# Edits to a minibinder against a phosphopantetheine-binding protein

The target is a phosphopantetheine-binding protein from Actinomycetes, or possibly one domain of it.

Target sequence: MELGEIRAVLLDHPEVRDAAVIAHEQRIVAYVVGTTEVREHCERSLPEYMVPATVIAVDRIPLNANGKVDRRALPDPDQASTPDETVAPRTVAEERIADIWEELLGVRAGVHQSFFALGGHSILAVRLISRLRAEFEVTLPVRVVFERPTIAQLGEEVEARIRAEIAALSDAELLAGADKV

Starting binder: RRFLRRDTYRLRERERRSGRPVTLELRRRPDGTWDVAILLRRGRSPFRISARKAEVLVAIFRAQ

Backbone model:
Amino acid sequence: MELGEIRAVLLDHPEVRDAAVIAHEQRIVAYVVGTTEVREHCERSLPEYMVPATVIAVDRIPLNANGKVDRRALPDPDQASTPDETVAPRTVAEERIADIWEELLGVRAGVHQSFFALGGHSILAVRLISRLRAEFEVTLPVRVVFERPTIAQLGEEVEARIRAEIAALSDAELLAGADKV
Amino acid sequence: RRFLRRDTYRLRERERRSGRPVTLELRRRPDGTWDVAILLRRGRSPFRISARKAEVLVAIFRAQ
């Protein structure tokens, strides 16, 4: 199995900054820094049997003392989110995001699980953002899902944008008078 | 289930330009929407928001 070739193709993707590829229980698992939306890219450059079955987002590719990929520091593909898998929503924002994720992904996610590790992809990310905009009535660019792919992170982002909106409304009312809403 | 049990909430926030604290007052309307008023400034120009957004506002600021 040519795991190095798979890694090379992943790194050729303009939104992948680093990658590691492992064989796990007869399947190919890719860990990427950057976008996990790499399936179509891989399919164009690799035989079908070499396309990663699972793509997991990580903040960095950990290295051991020998400069090799430290597999023990990578998320376990079968239990990658096990410590975070059971964390239920802790805020109203997180609860509503979790409800939307359940509708889109078919599973009830823990707040630290990645949207993309649970089967999310770029088309679903667009739908997720559309749902978040409607639910929270905020401006939210699609790239936020790729940069902050967990319920907890999206909750923080939504809350920050709501705070900014209130602050901007206060400023506009002060300068322009009363006619808003 | 109704998340907000009270008809009035007061929340603290910071004014973006000055950084000064401001108090928001949320009051439930009969139709289930909410009025938001900024109590720190001379105007009381309420903004109408949905019940959904009011729940998020109260949760974000942990209601004072």
């Amino acid at each position: 199995m040519e795991l190095g070739e798979i890694r090379a193709v992943l790194l050729d993707h303009p939104e992948v900054r680093d990658a590691a590829v492992i064989a796990h229980e007869q399947r190919i698992v890719a860990y990427v820094v950057g976008t996990t939306e790499v399936r179509e890219h891989c399919e164009r450059s690799l035989p079908e049997y070499m396309v990663p079955a699972t793509v997991i987002a990580v903040d960095r590719i950990p290295l051991n003392a020998n400069g090799k990929v430290d597999r023990r520091a990578l998320p376990d593909p079968d239990q990658a989110s096990t410590p975070d898998e059971t964390v239920a929503p802790r805020t109203v924002a997180e609860e509503r995001i979790a409800d939307i994720w359940e509708e889109l992904l078919g599973v009830r996610a823990g707040v630290h699980q990645s949207f993309f590790a649970l089967g999310g992809h770029s088309i679903l990310a667009v739908r997720l953002i559309s749902r978040l905009r409607a639910e929270f009535e905020v401006t939210l660019p699609v790239r936020v899902v790729f940069e902050r792919p967990t319920i907890a992170q999206l909750g923080e982002e939504v809350e920050a944008r709501i705070r900014a909106e209130i602050a901007a409304l206060s400023d506009a009312e002060l300068l322009a008078g009363a006619d808003k809403v | 289930r109704r998340f907000l049990r009270r008809d009035t909430y007061r929340l603290r926030e910071r004014e973006r330009r000055s950084g000064r604290p401001v108090t928001l007052e949320l009051r439930r309307r009969p139709d289930g929407t909410w009025d938001v008023a900024i109590l720190l400034r001379r105007g009381r120009s309420p903004f109408r928001i949905s019940a959904r957004k009011a729940e998020v506002l109260v949760a974000i600021f942990r209601a004072q």

All structures and binding outcomes below are computed predictions rather than measurements.

## Pro46→Arg

The first step places Pro46→Arg in the binder's fourth strand. The starting design has no reliable docking position, so Pro46 has no assignable contacts. The variant is predicted to bind about as well as the start. It too lacks a settled position, and the edit is dropped.

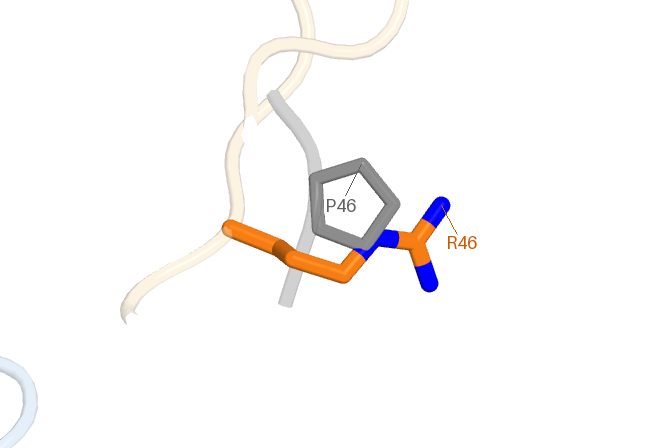
Pro46→Arg, with the old side chain gray and the new one orange; target residues, blue in the close-ups, are too distant to be drawn here. In every panel, a dashed line is a polar contact in that particular model; some don't hold up in repeat predictions, and the text doesn't count them.

## Glu13→Tyr

Glu13→Tyr alters the first strand, again with no known contacts to begin with. The variant shows improved predicted binding and becomes the working design. Tyr13 lies against target Ile166 and hydrogen-bonds to target Ser170. A ring tipped with a hydroxyl plausibly suits this pairing of nonpolar and polar neighbours.

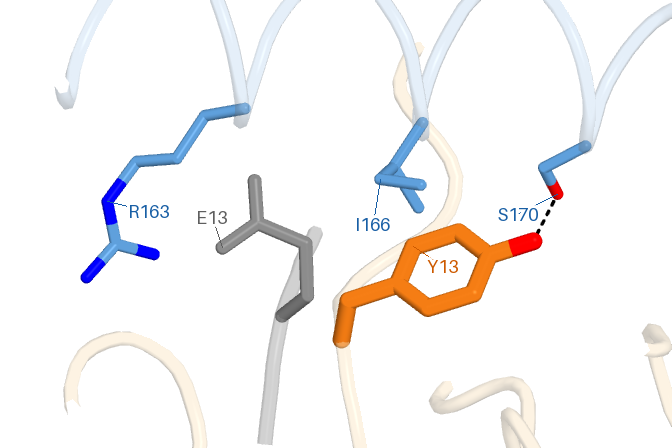
Glu13→Tyr with target Arg163, Ile166 and Ser170.

## Phe3→Leu + Leu40→Phe

Phe3→Leu replaces a loop residue resting on target Val92, and Leu40→Phe a third-strand residue resting on target Glu173. The computed effect on engagement is an improvement, and both edits are kept. Neither new side chain makes a stable target contact, but binder Glu15 gains a hydrogen bond to target Ser170 and binder Gln64 meets target Arg163. The benefit may be indirect and cannot be assigned to either edit.

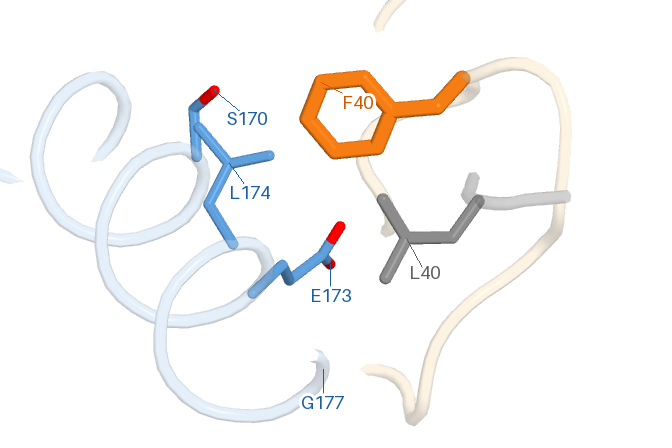
Leu40→Phe with target Ser170, Glu173, Leu174 and Gly177.

## Glu15→Asn

Glu15→Asn changes the first-strand residue that hydrogen-bonds to target Ser170 while sitting near the like charge of target Asp171. The modelled interaction loses much of its strength, and the edit is discarded. The variant no longer docks convincingly. Asparagine removes the repulsion but may be too short to keep the hydrogen bond.

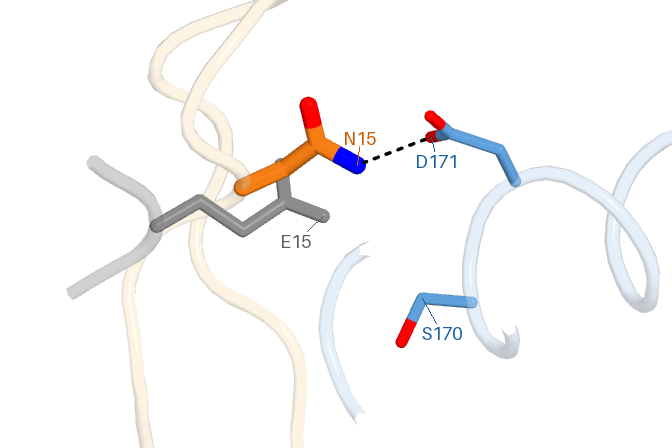
Glu15→Asn with target Ser170 and Asp171.

## Arg52→Tyr

Arg52→Tyr lies in the binder's helix. Arg52 forms a salt bridge with target Glu135, and it packs against target Arg96 and makes a backbone hydrogen bond to it, despite their like charges. With this edit, the binder is predicted to grip far better, and it becomes the working design.

Tyr52 nestles against target Arg96, Glu135 and Phe136, probably replacing repulsion with aromatic packing. The binder also shifts. Its Arg1 gains a salt bridge to target Glu95 and a backbone hydrogen bond to target Arg96. Its Glu15 loses the bond to target Ser170, while its Ser50 loses a hydrogen bond, and its Lys53 packing, with target Glu137.

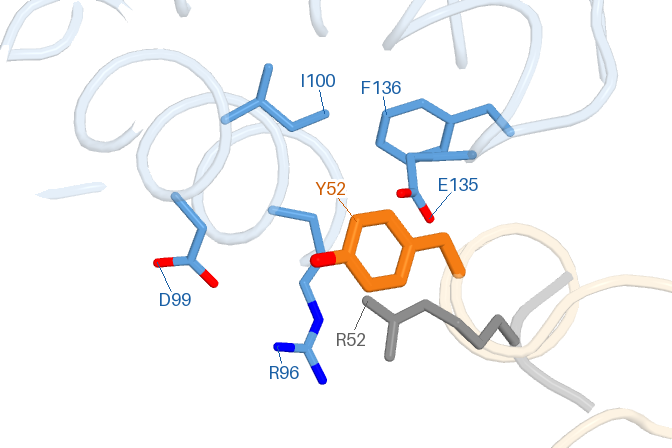
Arg52→Tyr with target Arg96, Asp99, Ile100, Glu135 and Phe136.

## Ile49→Arg + Leu57→Gln

Ile49→Arg affects a fourth-strand residue that only grazes target Glu137, and Leu57→Gln a helix residue packed against target Ile162 and Ile166. The outcome is a large loss of predicted binding, and neither edit is kept. No dependable docking remains. A polar amide is probably a poor partner for the isoleucines, though Arg49 may share the blame.

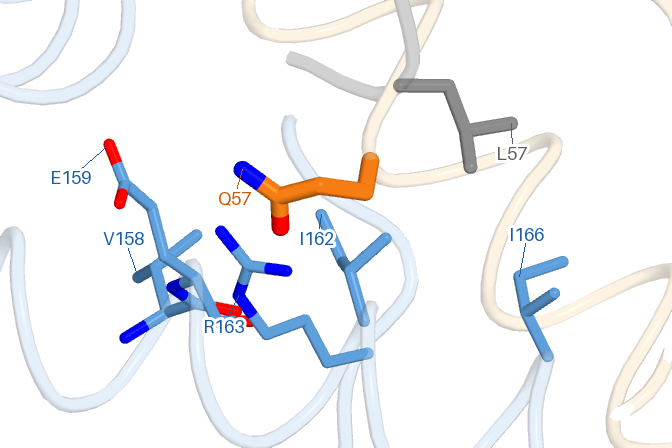
Leu57→Gln, overlaid on the earlier design's pose, with target Val158, Glu159, Ile162, Arg163 and Ile166.

## Gly43→Phe

Gly43→Phe adds a ring at a fourth-strand position with no consistent target contact. This binder falls far below the working design in predicted binding and is set aside. Phe43 finds no lasting partner either, and binder Arg1 stops packing on target Glu95. The contacts do not explain so large a drop; the fold may need glycine's flexibility here.

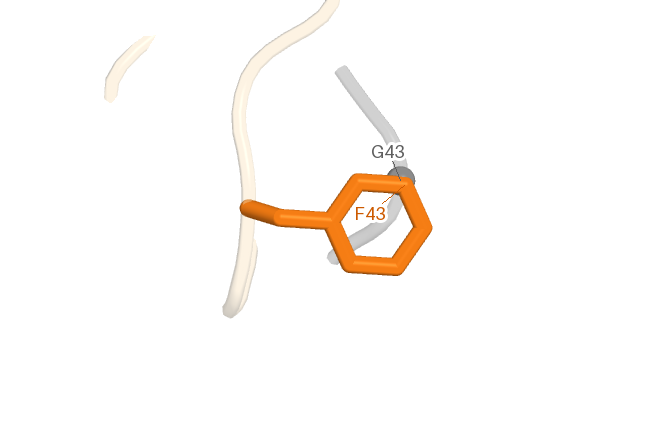
Gly43→Phe, with the old binder overlaid on the new pose and no target residue near enough to draw.

## Leu57→Glu

Leu57→Glu puts a charge where the binder's leucine meets target Ile162 and Ile166. The variant shows sharply reduced predicted binding, so Leu57 stays. As with the glutamine-containing variant, no credible docking is found. This time the edit stands alone, which supports the inference that the position needs a hydrophobic side chain.

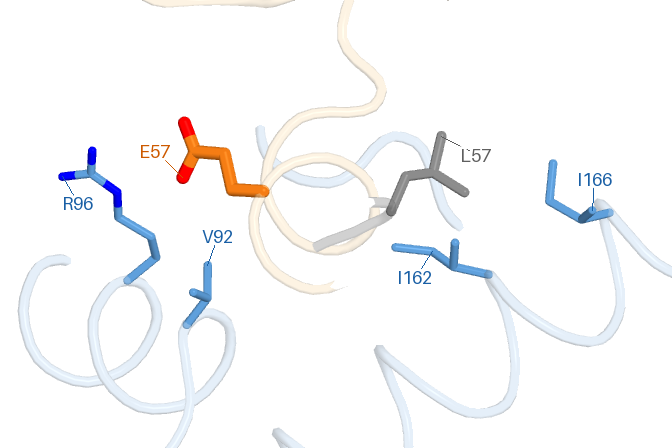
Leu57→Glu, overlaid on the earlier design's pose, with target Val92, Arg96, Ile162 and Ile166.

## Ile49→Ala

Ile49→Ala trims the binder side chain that brushes target Glu137. The predicted effect on engagement is an improvement, and the edit is carried forward. Ala49 makes equally marginal contact. Elsewhere, binder Tyr13 trades packing on target Ile166 for a hydrogen bond to target Arg163, and binder Glu15 reaches target Ala167, while Arg1 and Lys53 of the binder lose some packing. A smaller side chain may let the binder settle differently.

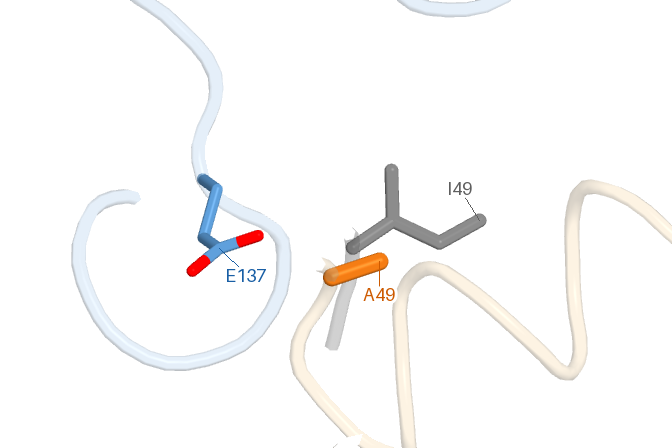
Ile49→Ala with target Glu137.

## Ser45→Val

Ser45→Val changes a fourth-strand residue lying against target Leu169. The modelled interaction keeps about the same strength, and the edit is not adopted. Val45 touches the same leucine, while binder Arg42 loses a backbone hydrogen bond to target Glu173, possibly offsetting any benefit of a more hydrophobic contact.

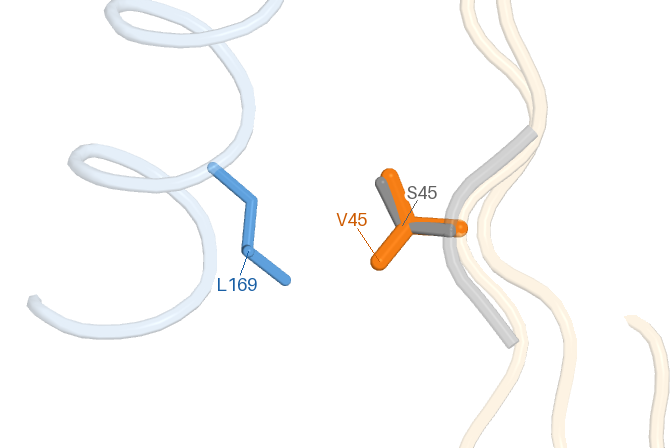
Ser45→Val with target Leu169.

## Ser50→Arg

Ser50→Arg sits in the loop before the binder's helix. Ser50 hydrogen-bonds to the backbone of target Glu135, packs on target Glu137 and makes a backbone hydrogen bond with it. With this edit, the binder is expected to grip far worse, and serine is retained. The variant has no reliable placement. Although the neighbours are acidic, arginine is probably too long for this close approach to the target backbone.

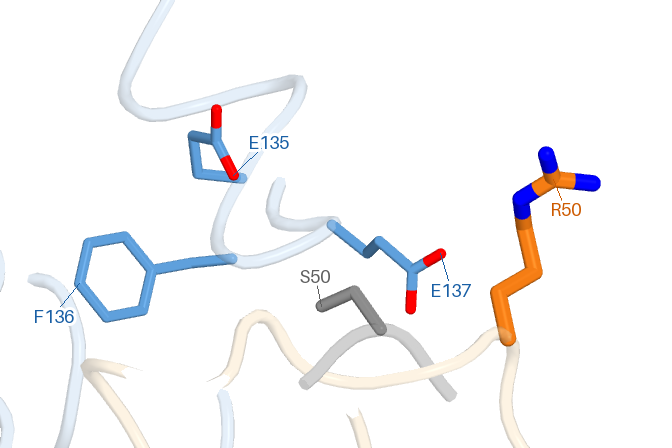
Ser50→Arg, overlaid on the earlier design's pose, with target Glu135, Phe136 and Glu137.

## Gly43→Glu + Tyr52→His

Gly43→Glu replaces a residue now just reaching target Glu173, and Tyr52→His one that contacts target Arg96, Ile100, Glu135 and Phe136. The outcome is a large loss of computed binding, and both edits are dropped. Glu43 forms a salt bridge with target Lys180 but approaches the like charge of target Glu173. The smaller His52 ring no longer reaches target Ile100. Either edit could be responsible, and the earlier phenylalanine result suggests that losing glycine is itself costly.

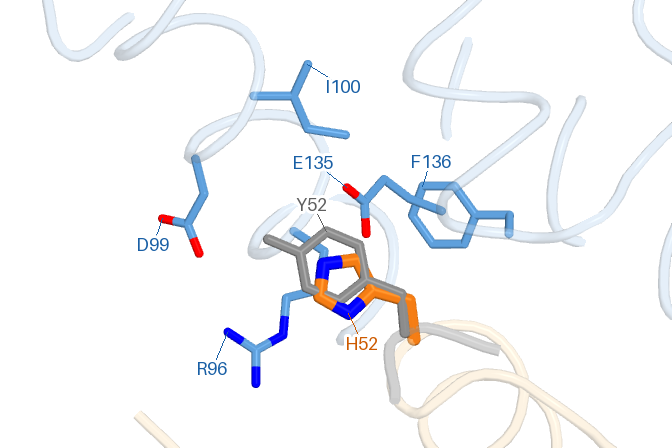
Tyr52→His with target Arg96, Asp99, Ile100, Glu135 and Phe136.

## Ile38→Leu + Ser45→Val

Ile38→Leu reshapes a third-strand residue that skims target Ile166 and Leu169, while Ser45→Val again alters the neighbour of target Leu169. This binder outperforms the working design in predicted binding and replaces it.

Leu38 packs against target Ile166 and Leu169, and Val45 against target Leu169 and Glu173. Binder Phe47 and Phe61 also close onto target Ile166. Binder Glu15 regains its hydrogen bond to target Ser170, although binder Tyr13 loses its bond to target Arg163. Since Val45 alone made little predicted difference, the gain likely reflects tighter hydrophobic packing by Leu38, alone or together with the valine.

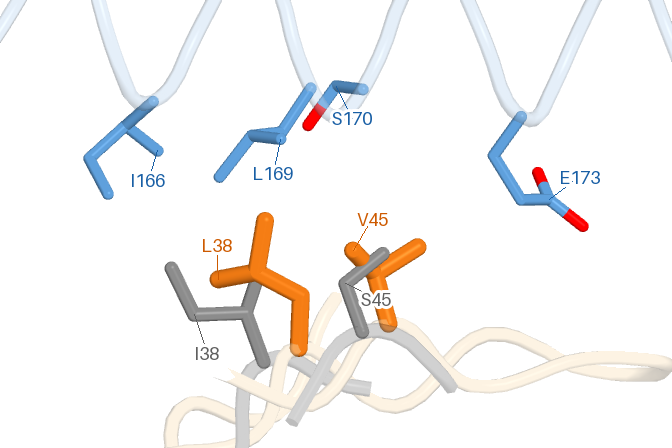
Ile38→Leu + Ser45→Val with target Ile166, Leu169, Ser170 and Glu173.

## Phe40→Asp

Phe40→Asp replaces a binder ring that now rests on target Ser170 and Glu173. The variant shows reduced predicted binding and is discarded. Asp40 makes only glancing contact with target Leu174. Binder Glu15 and Arg20 lose hydrogen bonds to target Ser170, and Arg20 loses its salt bridge to target Glu173. A short acid probably covers this partly acidic surface poorly.

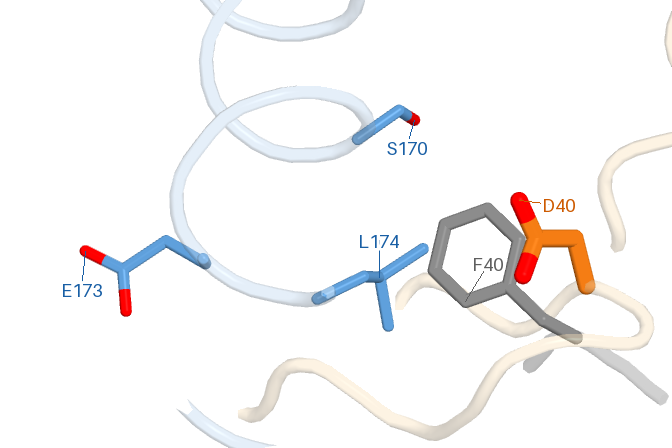
Phe40→Asp with target Ser170, Glu173 and Leu174.

## Ser50→Asp + Lys53→Ser

Ser50→Asp changes the binder serine bonded to target Glu135 and Glu137, and Lys53→Ser the helix lysine that forms salt bridges with target Glu137 and Glu165. The computed effect on engagement is a large loss, and neither edit is kept. The complex cannot be placed with confidence. Adding a negative charge and removing a positive one both plausibly disfavor this acidic patch, but their effects cannot be separated.

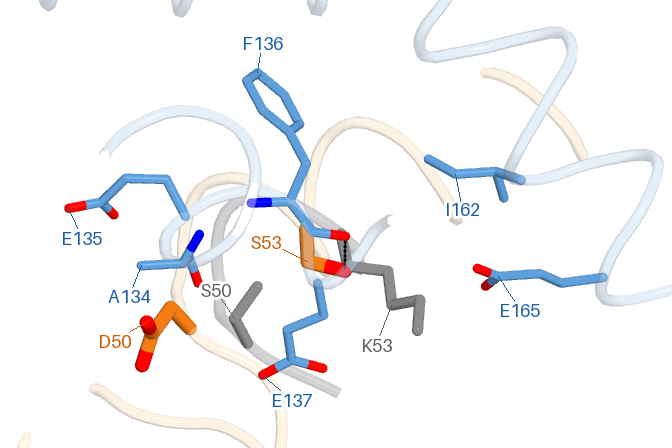
Ser50→Asp + Lys53→Ser, overlaid on the earlier design's pose, with target Ala134, Glu135, Phe136, Glu137, Ile162 and Glu165.

## Glu55→Tyr

Glu55→Tyr replaces a helix residue that forms a salt bridge with target Arg96. The modelled interaction loses strength against the working design, so Glu55 stays. Tyr55 packs on target Val92 instead, and binder Arg1 and Leu3 also lose contacts with target Arg96. The new packing apparently does not compensate for the lost charge pairing.

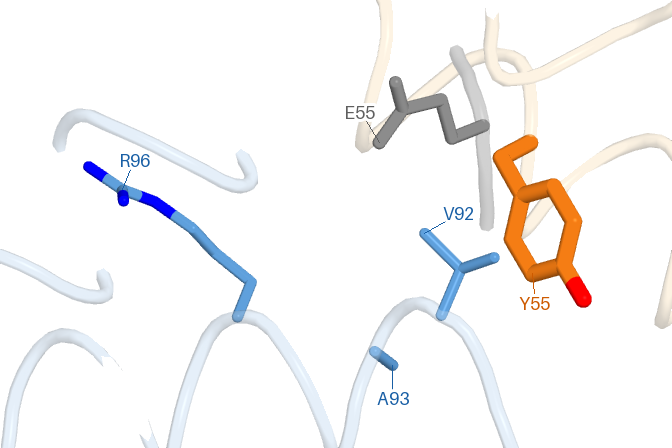
Glu55→Tyr with target Val92, Ala93 and Arg96.

## Phe47→His

Phe47→His alters a fourth-strand ring lying on target Ile166 and Leu169. With this edit, the binder is predicted to grip worse, and phenylalanine is retained. His47 holds no persistent target contact, and binder Glu15 and Arg20 again lose their polar links to the target. Histidine is probably too small and polar for this hydrophobic patch.

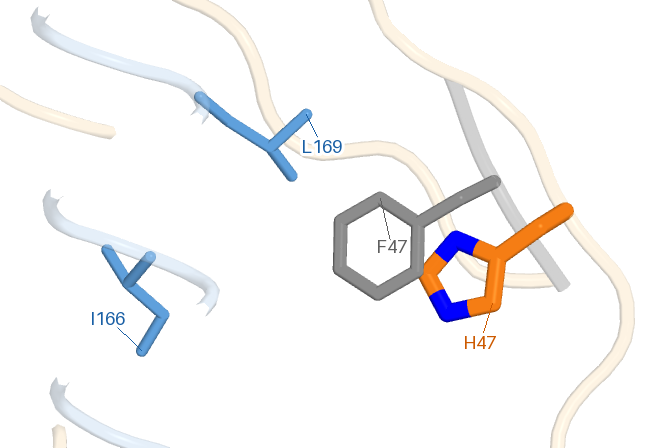
Phe47→His with target Ile166 and Leu169.

## What the predictions favor

The best design carries Phe3→Leu + Glu13→Tyr + Ile38→Leu + Leu40→Phe + Ser45→Val + Ile49→Ala + Arg52→Tyr. It docks confidently and is predicted to bind far better than the start.

Final binder: RRLLRRDTYRLRYRERRSGRPVTLELRRRPDGTWDVALLFRRGRVPFRASAYKAEVLVAIFRAQ

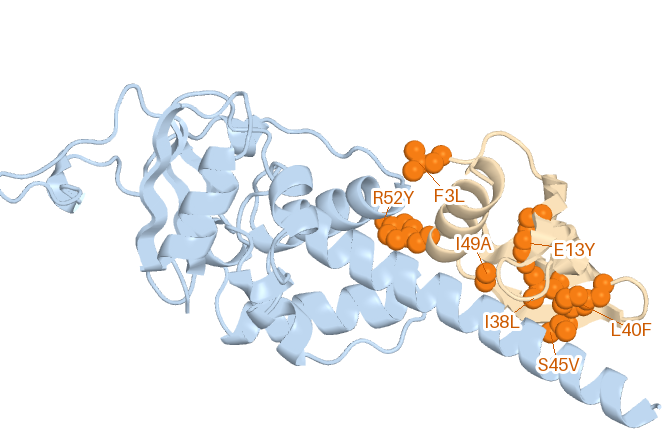
The final complex, with the target pale blue, the binder pale orange and side chains that differ from the start as orange spheres.

The predictions favor hydrophobic cover for target Ile162, Ile166 and Leu169, supplied by binder Leu38, Val45, Phe47, Leu57 and Phe61. They also favor a large, uncharged ring at binder position 52, against target Arg96, Ile100, Glu135 and Phe136. Binder Val56, Ala59 and Ile60 extend the packing, though they were never varied.

Around this core, the favored polar residues match their partners in reach and charge. Binder Ser50 fits against the backbone of target Glu135, Lys53 pairs with target Glu137 and Glu165, and Glu55 pairs with target Arg96. Binder Glu15, Arg20 and Phe40 together engage target Ser170 and Glu173. Small residues are favored at binder positions 43 and 49, despite making little contact.

The predictions argue against polar side chains at binder positions 47 and 57, acids beside the target's glutamates, a positive charge at position 52, bulk at positions 43 and 50, and giving up the glutamates at positions 15 and 55.